Researcher: An arginine on a helix stands out among the loops and strands of this site. The target is a Rieske domain-containing protein from Gammaproteobacteria, and the binder is a 78-residue minibinder.

Target: MSMASNAERSEALEWFDIAGVDDIIPGTGAPARLGDKQIAVFRDKTNIYAIDNLDPFSDANVLSRGLLADMKGRICVASPVYKQHFCLKTGECLEDATVNVRAYPVTLRDERILVGIAE

Starting binder: ELFLEQLEFNKLLEQLLKIDDKDDEKFDEIFDKAFELWIKLVKADFEESGSSKKLDIKNFEDYKEAYKKNLKEFRKNQ

Modelled complex:
């Protein structure tokens, strides 16, 4: 049975349980597997974010090792290799507007981190 | 791949967040150990990725001071 296309609900998400909140030290990030992708999950004081772990400038899965920074009100991670900043909410590269990584919706359930992917 | 190194790094980071604000010498000592592990973890992740780029570890020294400052500030806000 095929699923009906729903353009008005393009934000319908399939949620994947990837880790416990306490698996991530506050102020840091960690790599995680999301299906066939590697993502980077970050925890600041109050929020958790998920983006692709692949740094498009270095072609390496290293963004989870990066340093969290507030860049004029935007929470970002600085790549450990070439130091470009990626917004944790949008995936936008602050130094190059033509470059993005994917940013994923995140929610918490029973102290578990769930990451969303559009079906 | 570097599972034990990752666990030790995590333990050192947890210690750093709890060190008394007055004890900068102990903080710096533990941070130096954590940063050496961080370098190993970054290198391993980079090598496993099969990147055609080169990793110049001399750039980590600038990153080290920013990382230390960031952890000290995060600790104060705890």
């Amino acid at each position: 049975m095929s699923m009906a296309s729903n353009a008005e609900r393009s934000e319908a998400l399939e949620w994947f349980d990837i880790a416990g909140v306490d698996d991530i030290i506050p102020g840091t990030g960690a790599p995680a597997r999301l299906g066939d992708k590697q993502i980077a999950v970050f925890r600041d004081k109050t929020n958790i974010y998920a983006i692709d772990n692949l740094d498009p400038f270095s072609d390496a899965n290293v963004l989870s090792r990066g340093l969290l920074a507030d860049m004029k009100g935007r929470i970002c991670v600085a790549s450990p290799v070439y130091k470009q900043h990626f917004c944790l909410k949008t995936g936008e590269c602050l130094e190059d507007a033509t470059v993005n990584v994917r940013a994923y919706p995140v929610t918490l359930r029973d102290e578990r981190i769930l990451v969303g992917i559009a079906e | 791949e570097l599972f034990l190194e990752q666990l030790e790094f995590n333990k050192l980071l947890e210690q750093l967040l709890k060190i008394d604000d007055k004890d900068d010498e102990k903080f710096d000592e533990i941070f130096d150990k954590a940063f050496e592990l961080w370098i190993k973890l970054v290198k391993a992740d980079f090598e496993e990725s099969g990147s055609s780029k080169k990793l110049d570890i001399k750039n980590f020294e600038d990153y080290k001071e920013a990382y230390k400052k960031n952890l000290k500030e995060f600790r104060k806000n705890q």

Modeller: That arginine is the target's R65. Every structure and outcome here is a computed prediction, untested by experiment. Replacements are always in the binder, and each candidate is compared with the current lead, initially the starting design.

Researcher: Binder Q6 hydrogen-bonds to target R65, L41 rests against it, and Y67 touches target L67. With Q6F/L41I/Y67V, would predicted binding suffer?

Modeller: Yes, it would. I41 and V67 keep their partners, but F6 only grazes R65. Phenylalanine cannot make glutamine's hydrogen bond, which may contribute.

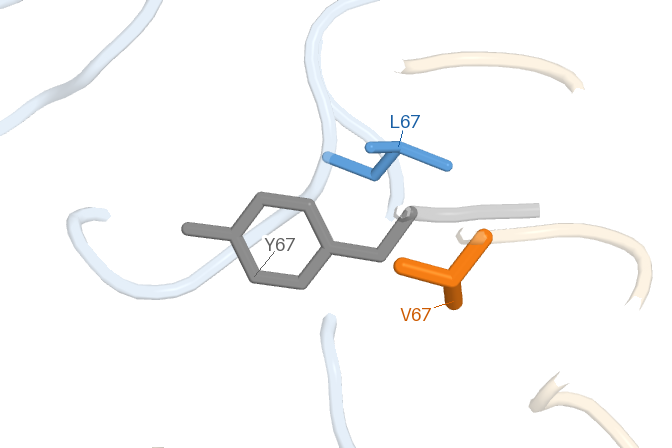
Y67V beside target L67, with the old side chain gray, the new one orange and target residues blue. In every panel, a dashed line is a polar contact in that particular model; a bond that most other predictions lack is treated as absent in the text.

Researcher: Binder D45 forms a salt bridge with target R65, S51 hydrogen-bonds to target S58's backbone, and L55 touches target V81. Up, down or flat: how does D45E/S51I/L55G affect modelled binding?

Modeller: Down, sharply. E45 keeps the salt bridge, but I51 loses the hydrogen bond and G55 leaves V81. Loosening that binder loop is a plausible cause.

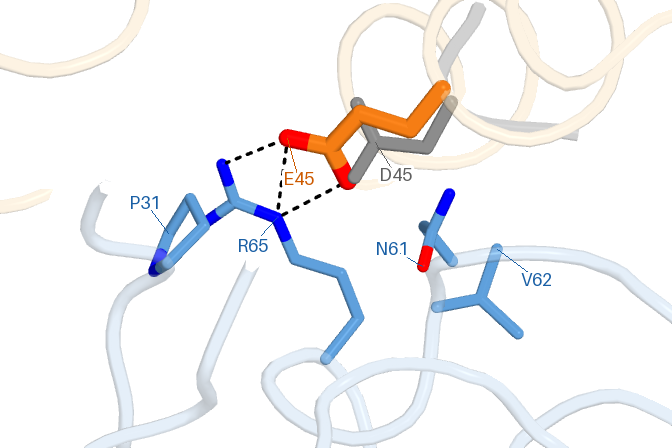
D45E with target P31, N61, V62 and R65.

Researcher: Binder Y63 hydrogen-bonds to the backbone of target L67 and A78. Does L41A/Y63L/Y67L, which also alters contacts with target R65 and L67, retain less predicted affinity than the current lead?

Modeller: Yes, far less. A41 hardly reaches R65 and L63 loses both hydrogen bonds, while the new leucine at 67 still meets target L67. The combined loss of bulk may matter, but no replacement is isolated.

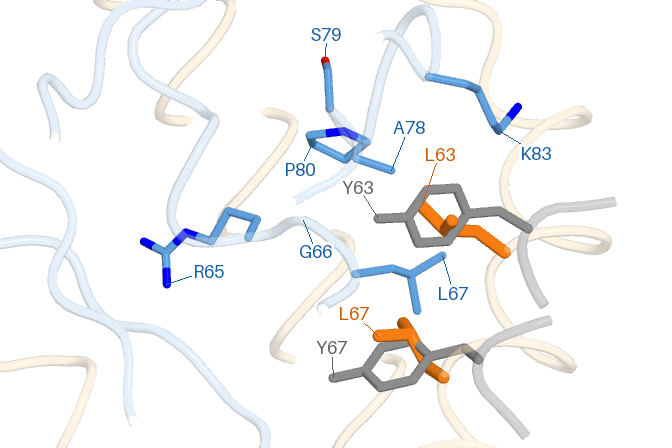
Y63L and Y67L with target R65, L67, A78 and P80.

Researcher: Binder F46 lies against target A60 and V81, and N77 makes a backbone hydrogen bond with target K45. Would F46V/N77W hurt computed binding?

Modeller: Yes. Both new residues merely brush their partners, and the K45 bond disappears. Valine is probably too short to fill the ring's space.

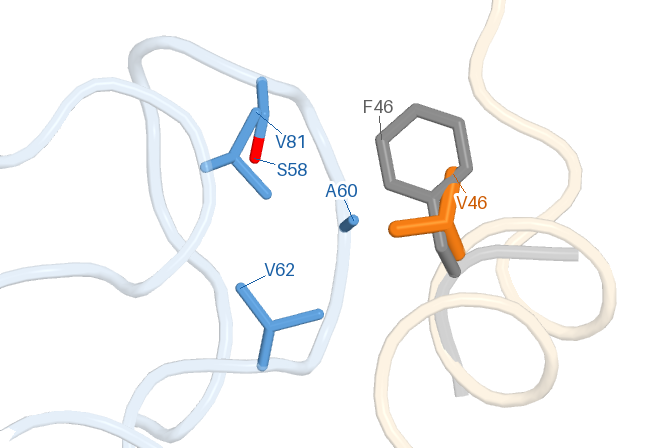
F46V with target S58, A60, V62 and V81.

Researcher: Binder F60 skims target P80, while N70 touches target L67 and hydrogen-bonds to L68's backbone. Is predicted binding up, down or flat with F60L/N70H?

Modeller: Up, so this becomes the current lead. L60 settles against P80, and H70 bonds to target G27's backbone instead, still touching L67. Binder L13 and L17 also gain contacts with target T28 and P26, suggesting that the pair seats the binder more snugly.

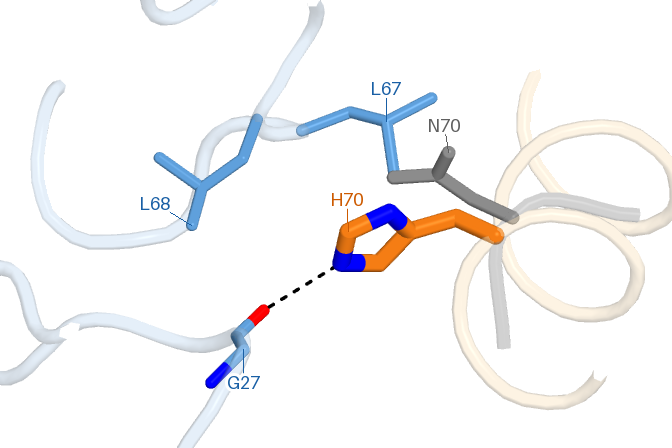
N70H with target G27, L67 and L68.

Researcher: Binder N10 touches target I25, and Q78 grazes target K45. Does N10R/Q78E retain less modelled affinity?

Modeller: No, about the same, so the lead stays. R10 hydrogen-bonds to the backbone of target D22 and D23, while E78 makes no lasting contact. Packing lost elsewhere may offset the new bonds.

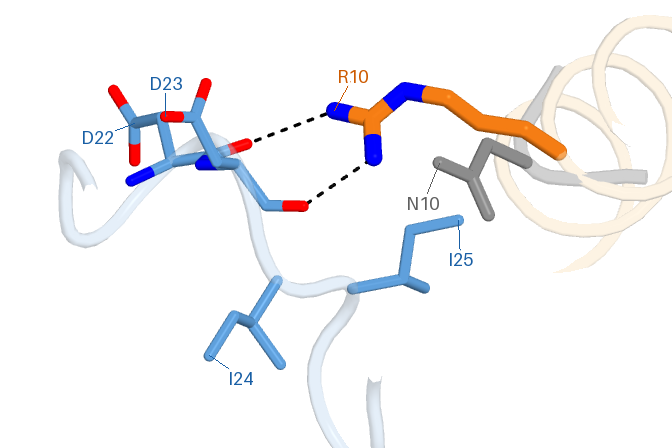
N10R with target D22, D23, I24 and I25.

Researcher: Binder L13 lies on target I25 and T28. S49 touches target A60 and hydrogen-bonds to N61's backbone. Would L13Y/S49H weaken predicted binding?

Modeller: Yes. Y13 keeps its partners and H49 bonds to target D59 and N61, but binder H70 loses its bond to G27. The larger side chains may shift the binder, so extra local contacts need not help.

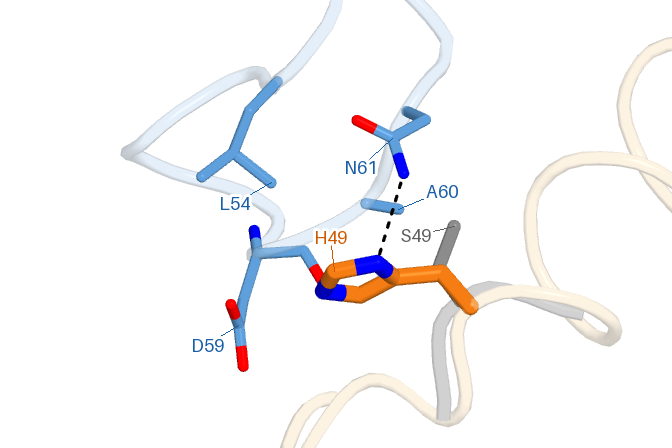
S49H with target L54, D59, A60 and N61.

Researcher: D45S/Q78L replaces the binder's salt-bridge partner for target R65 and the glutamine near target K45. Is computed binding up, down or flat?

Modeller: Roughly flat, and the lead is unchanged. S45 hydrogen-bonds to R65, and L78 only skims K45. A neutral polar partner apparently suffices here, though a salt bridge gained between binder D62 and target K83 could compensate.

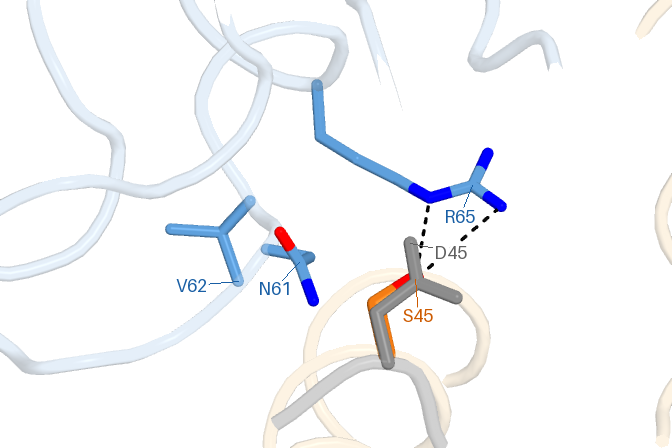
D45S with target N61, V62 and R65.

Researcher: Binder L17 touches target P26, D21 has no stable partner, and H70 bonds to target G27. Does L17Y/D21E/H70R retain less predicted affinity?

Modeller: Yes, less. Y17 adds a hydrogen bond to P26's backbone and E21 stays clear of the target. R70 still touches target L67 but loses the G27 bond, perhaps because flexible arginine fits less well than a compact ring.

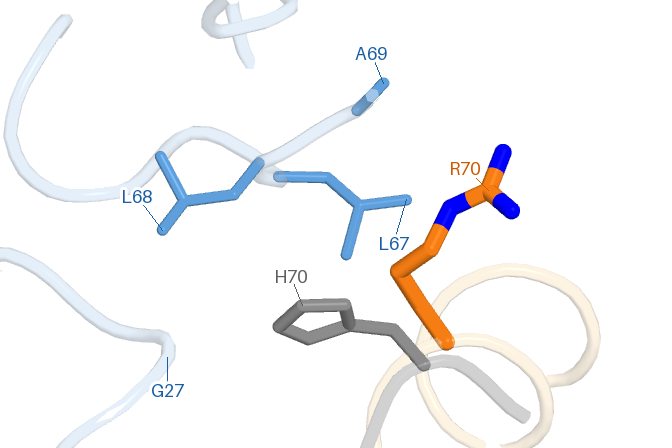
H70R with target G27, L67, L68 and A69.

Researcher: Binder V42 sits against target R65 and P80, D45 pairs with R65, and F74 covers target P26, G27, D44 and K45. Would modelled binding suffer with V42L/D45S/F74L?

Modeller: It would. L42 adds target V62, but S45 now misses R65 and L74 keeps only G27. Since another candidate tolerates D45S, I suspect the lost aromatic surface or the bulkier residue at 42.

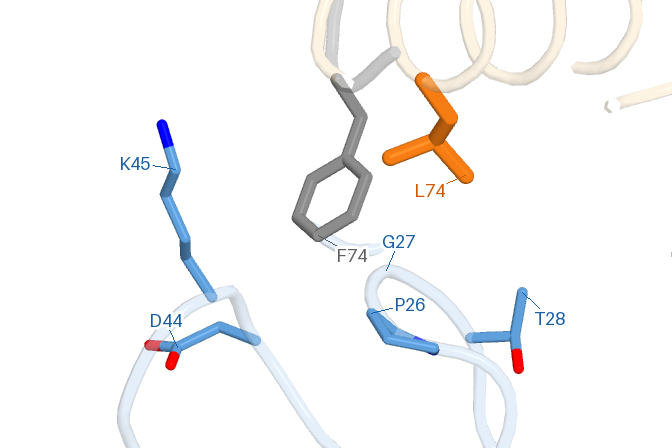
F74L with target P26, G27, T28, D44 and K45.

Researcher: Binder E14 touches target I25, E47 has no stable partner, and K54 brushes target Y82. Up, down or flat for predicted binding with E14K/E47I/K54P?

Modeller: Up, and this is now the current lead. P54 makes a backbone hydrogen bond with Y82, which binder K53 also contacts. K14 stays on I25, and I47 remains off the target. Proline may stiffen the loop, and lysine may suit nearby target D22 and D23, but their contributions cannot be separated.

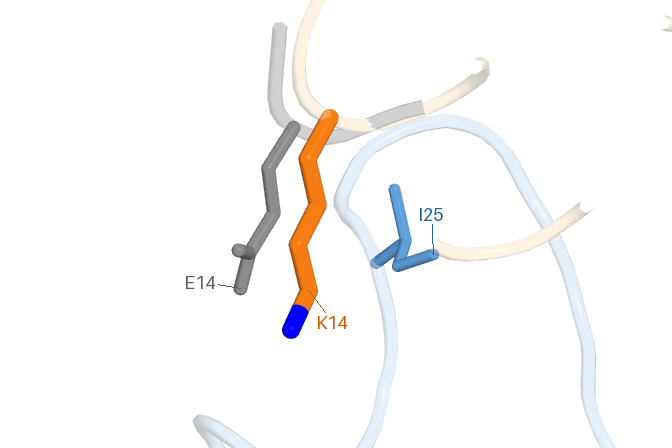
E14K beside target I25.

Researcher: V42D/N59M replaces the binder valine against target R65 and P80, and an asparagine that grazes target K83. Does it retain less computed affinity?

Modeller: Yes, much less. M59 reaches target V81 and Y82, but D42 scarcely touches R65 or P80. Despite the nearby arginine, this spot probably needs a nonpolar group, since burying a charge is costly.

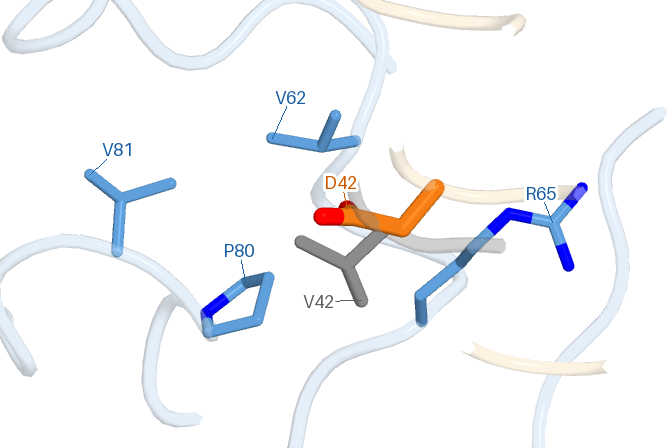
V42D with target V62, R65, P80 and V81.

Researcher: Binder Q15 has no stable partner, I57 skims target P80, V81 and K83, and Y63 bonds to target L67 and A78. Would Q15E/I57V/Y63L hurt predicted binding?

Modeller: No, it would hold about steady, and the lead stays. E15 and V57 make no lasting contact. L63 loses the hydrogen bonds but still touches target P80 and K83. Those bonds seem dispensable here, so Y63L alone may not explain the earlier large drop.

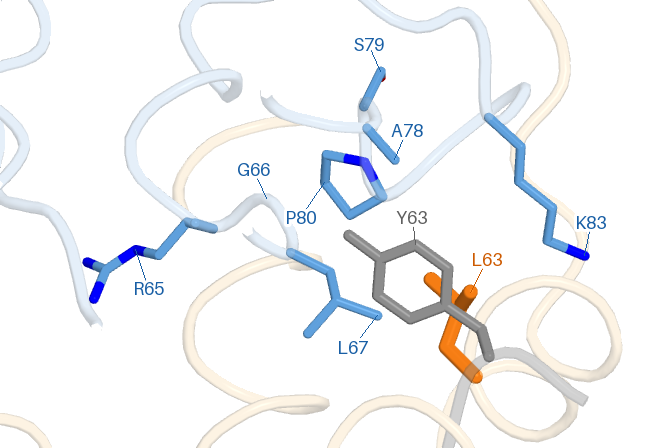
Y63L with target L67, A78, S79, P80 and K83.

Researcher: Binder L13 touches target I25, L41 touches target R65, and I57 lies near target V81. Is modelled binding up, down or flat with L13I/L41I/I57K?

Modeller: Down. Both isoleucines keep their partners, while K57 has none. The contacts explain little, though isoleucine's branching near the backbone may suit these helices less well.

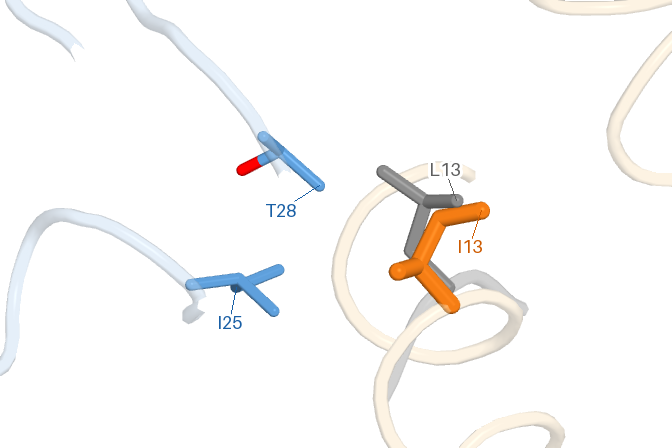
L13I with target I25 and T28.

Researcher: Binder F46 covers target S58, A60 and V81, L71 skims target G27 and T28, and N77 bonds to target K45. Does F46Y/L71M/N77D retain less predicted affinity?

Modeller: Yes, less. Y46 adds a hydrogen bond to S58's backbone and M71 rests on T28, but D77 loses the K45 bond. That loss may outweigh the gains, as may binder K53 and K58 slipping off target Y82.

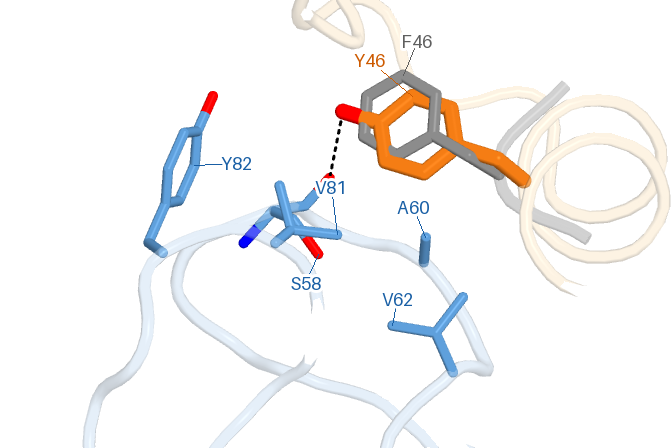
F46Y with target S58, A60, V62, V81 and Y82.

Researcher: Binder L13 touches target I25, S51 bonds to target S58, and I57 grazes target V81. Would computed binding suffer with L13R/S51A/I57V?

Modeller: Yes. R13 stays on I25, V57 loses contact, and A51 touches target D59 without the S58 bond. With I57V tolerated in another candidate, the missing hydroxyl or the charge beside nonpolar I25 seems the likelier cause.

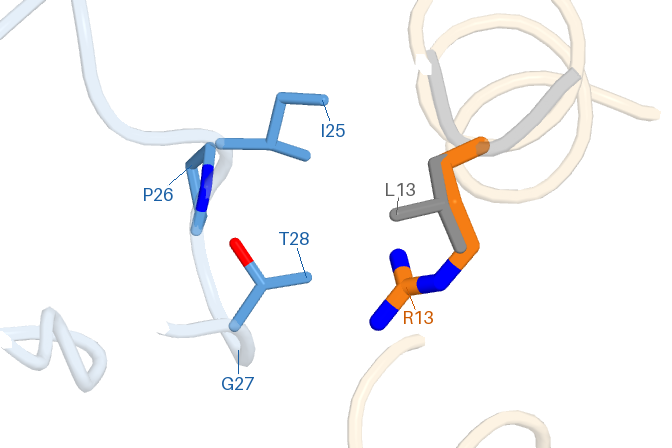
L13R with target I25, P26, G27 and T28.

Researcher: Which design comes out best, and what does this target want?

Modeller: The best carries F60L/N70H and E14K/E47I/K54P. It is predicted to bind far better than the start, with a confidently modelled interface.

Final binder: ELFLEQLEFNKLLKQLLKIDDKDDEKFDEIFDKAFELWIKLVKADFIESGSSKPLDIKNLEDYKEAYKKHLKEFRKNQ

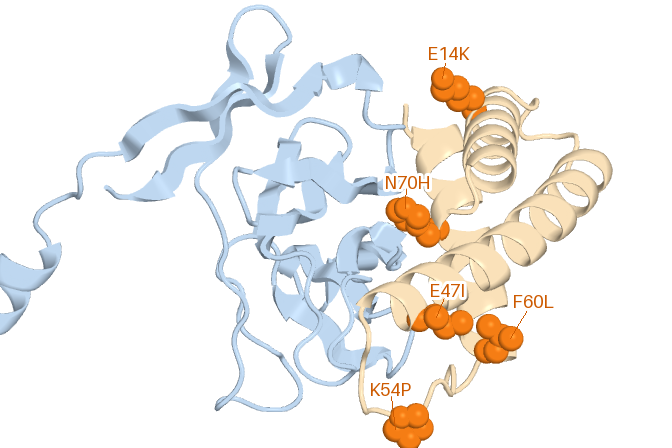
The final complex, with the target pale blue, the binder pale orange and side chains that differ from the start as orange spheres.

Modeller: The predictions favor surrounding target R65 with binder Q6, W38, L41 and V42, plus a polar partner at 45. They favor leucines at binder 13 and 17 against target I25 and P26, and phenylalanines at 46 and 74 over target A60 and V81, and P26 and G27, respectively.

They also favor hydrogen bonds from binder S51, P54, H70 and N77 to target S58, Y82, G27 and K45, respectively. Binder 10, 63 and 78 appear more forgiving. Because replacements come in groups, individual preferences remain inferences, but the predictions argue against a charge at 42, smaller side chains at 41, 46 or 74, and losing the hydroxyl at 51.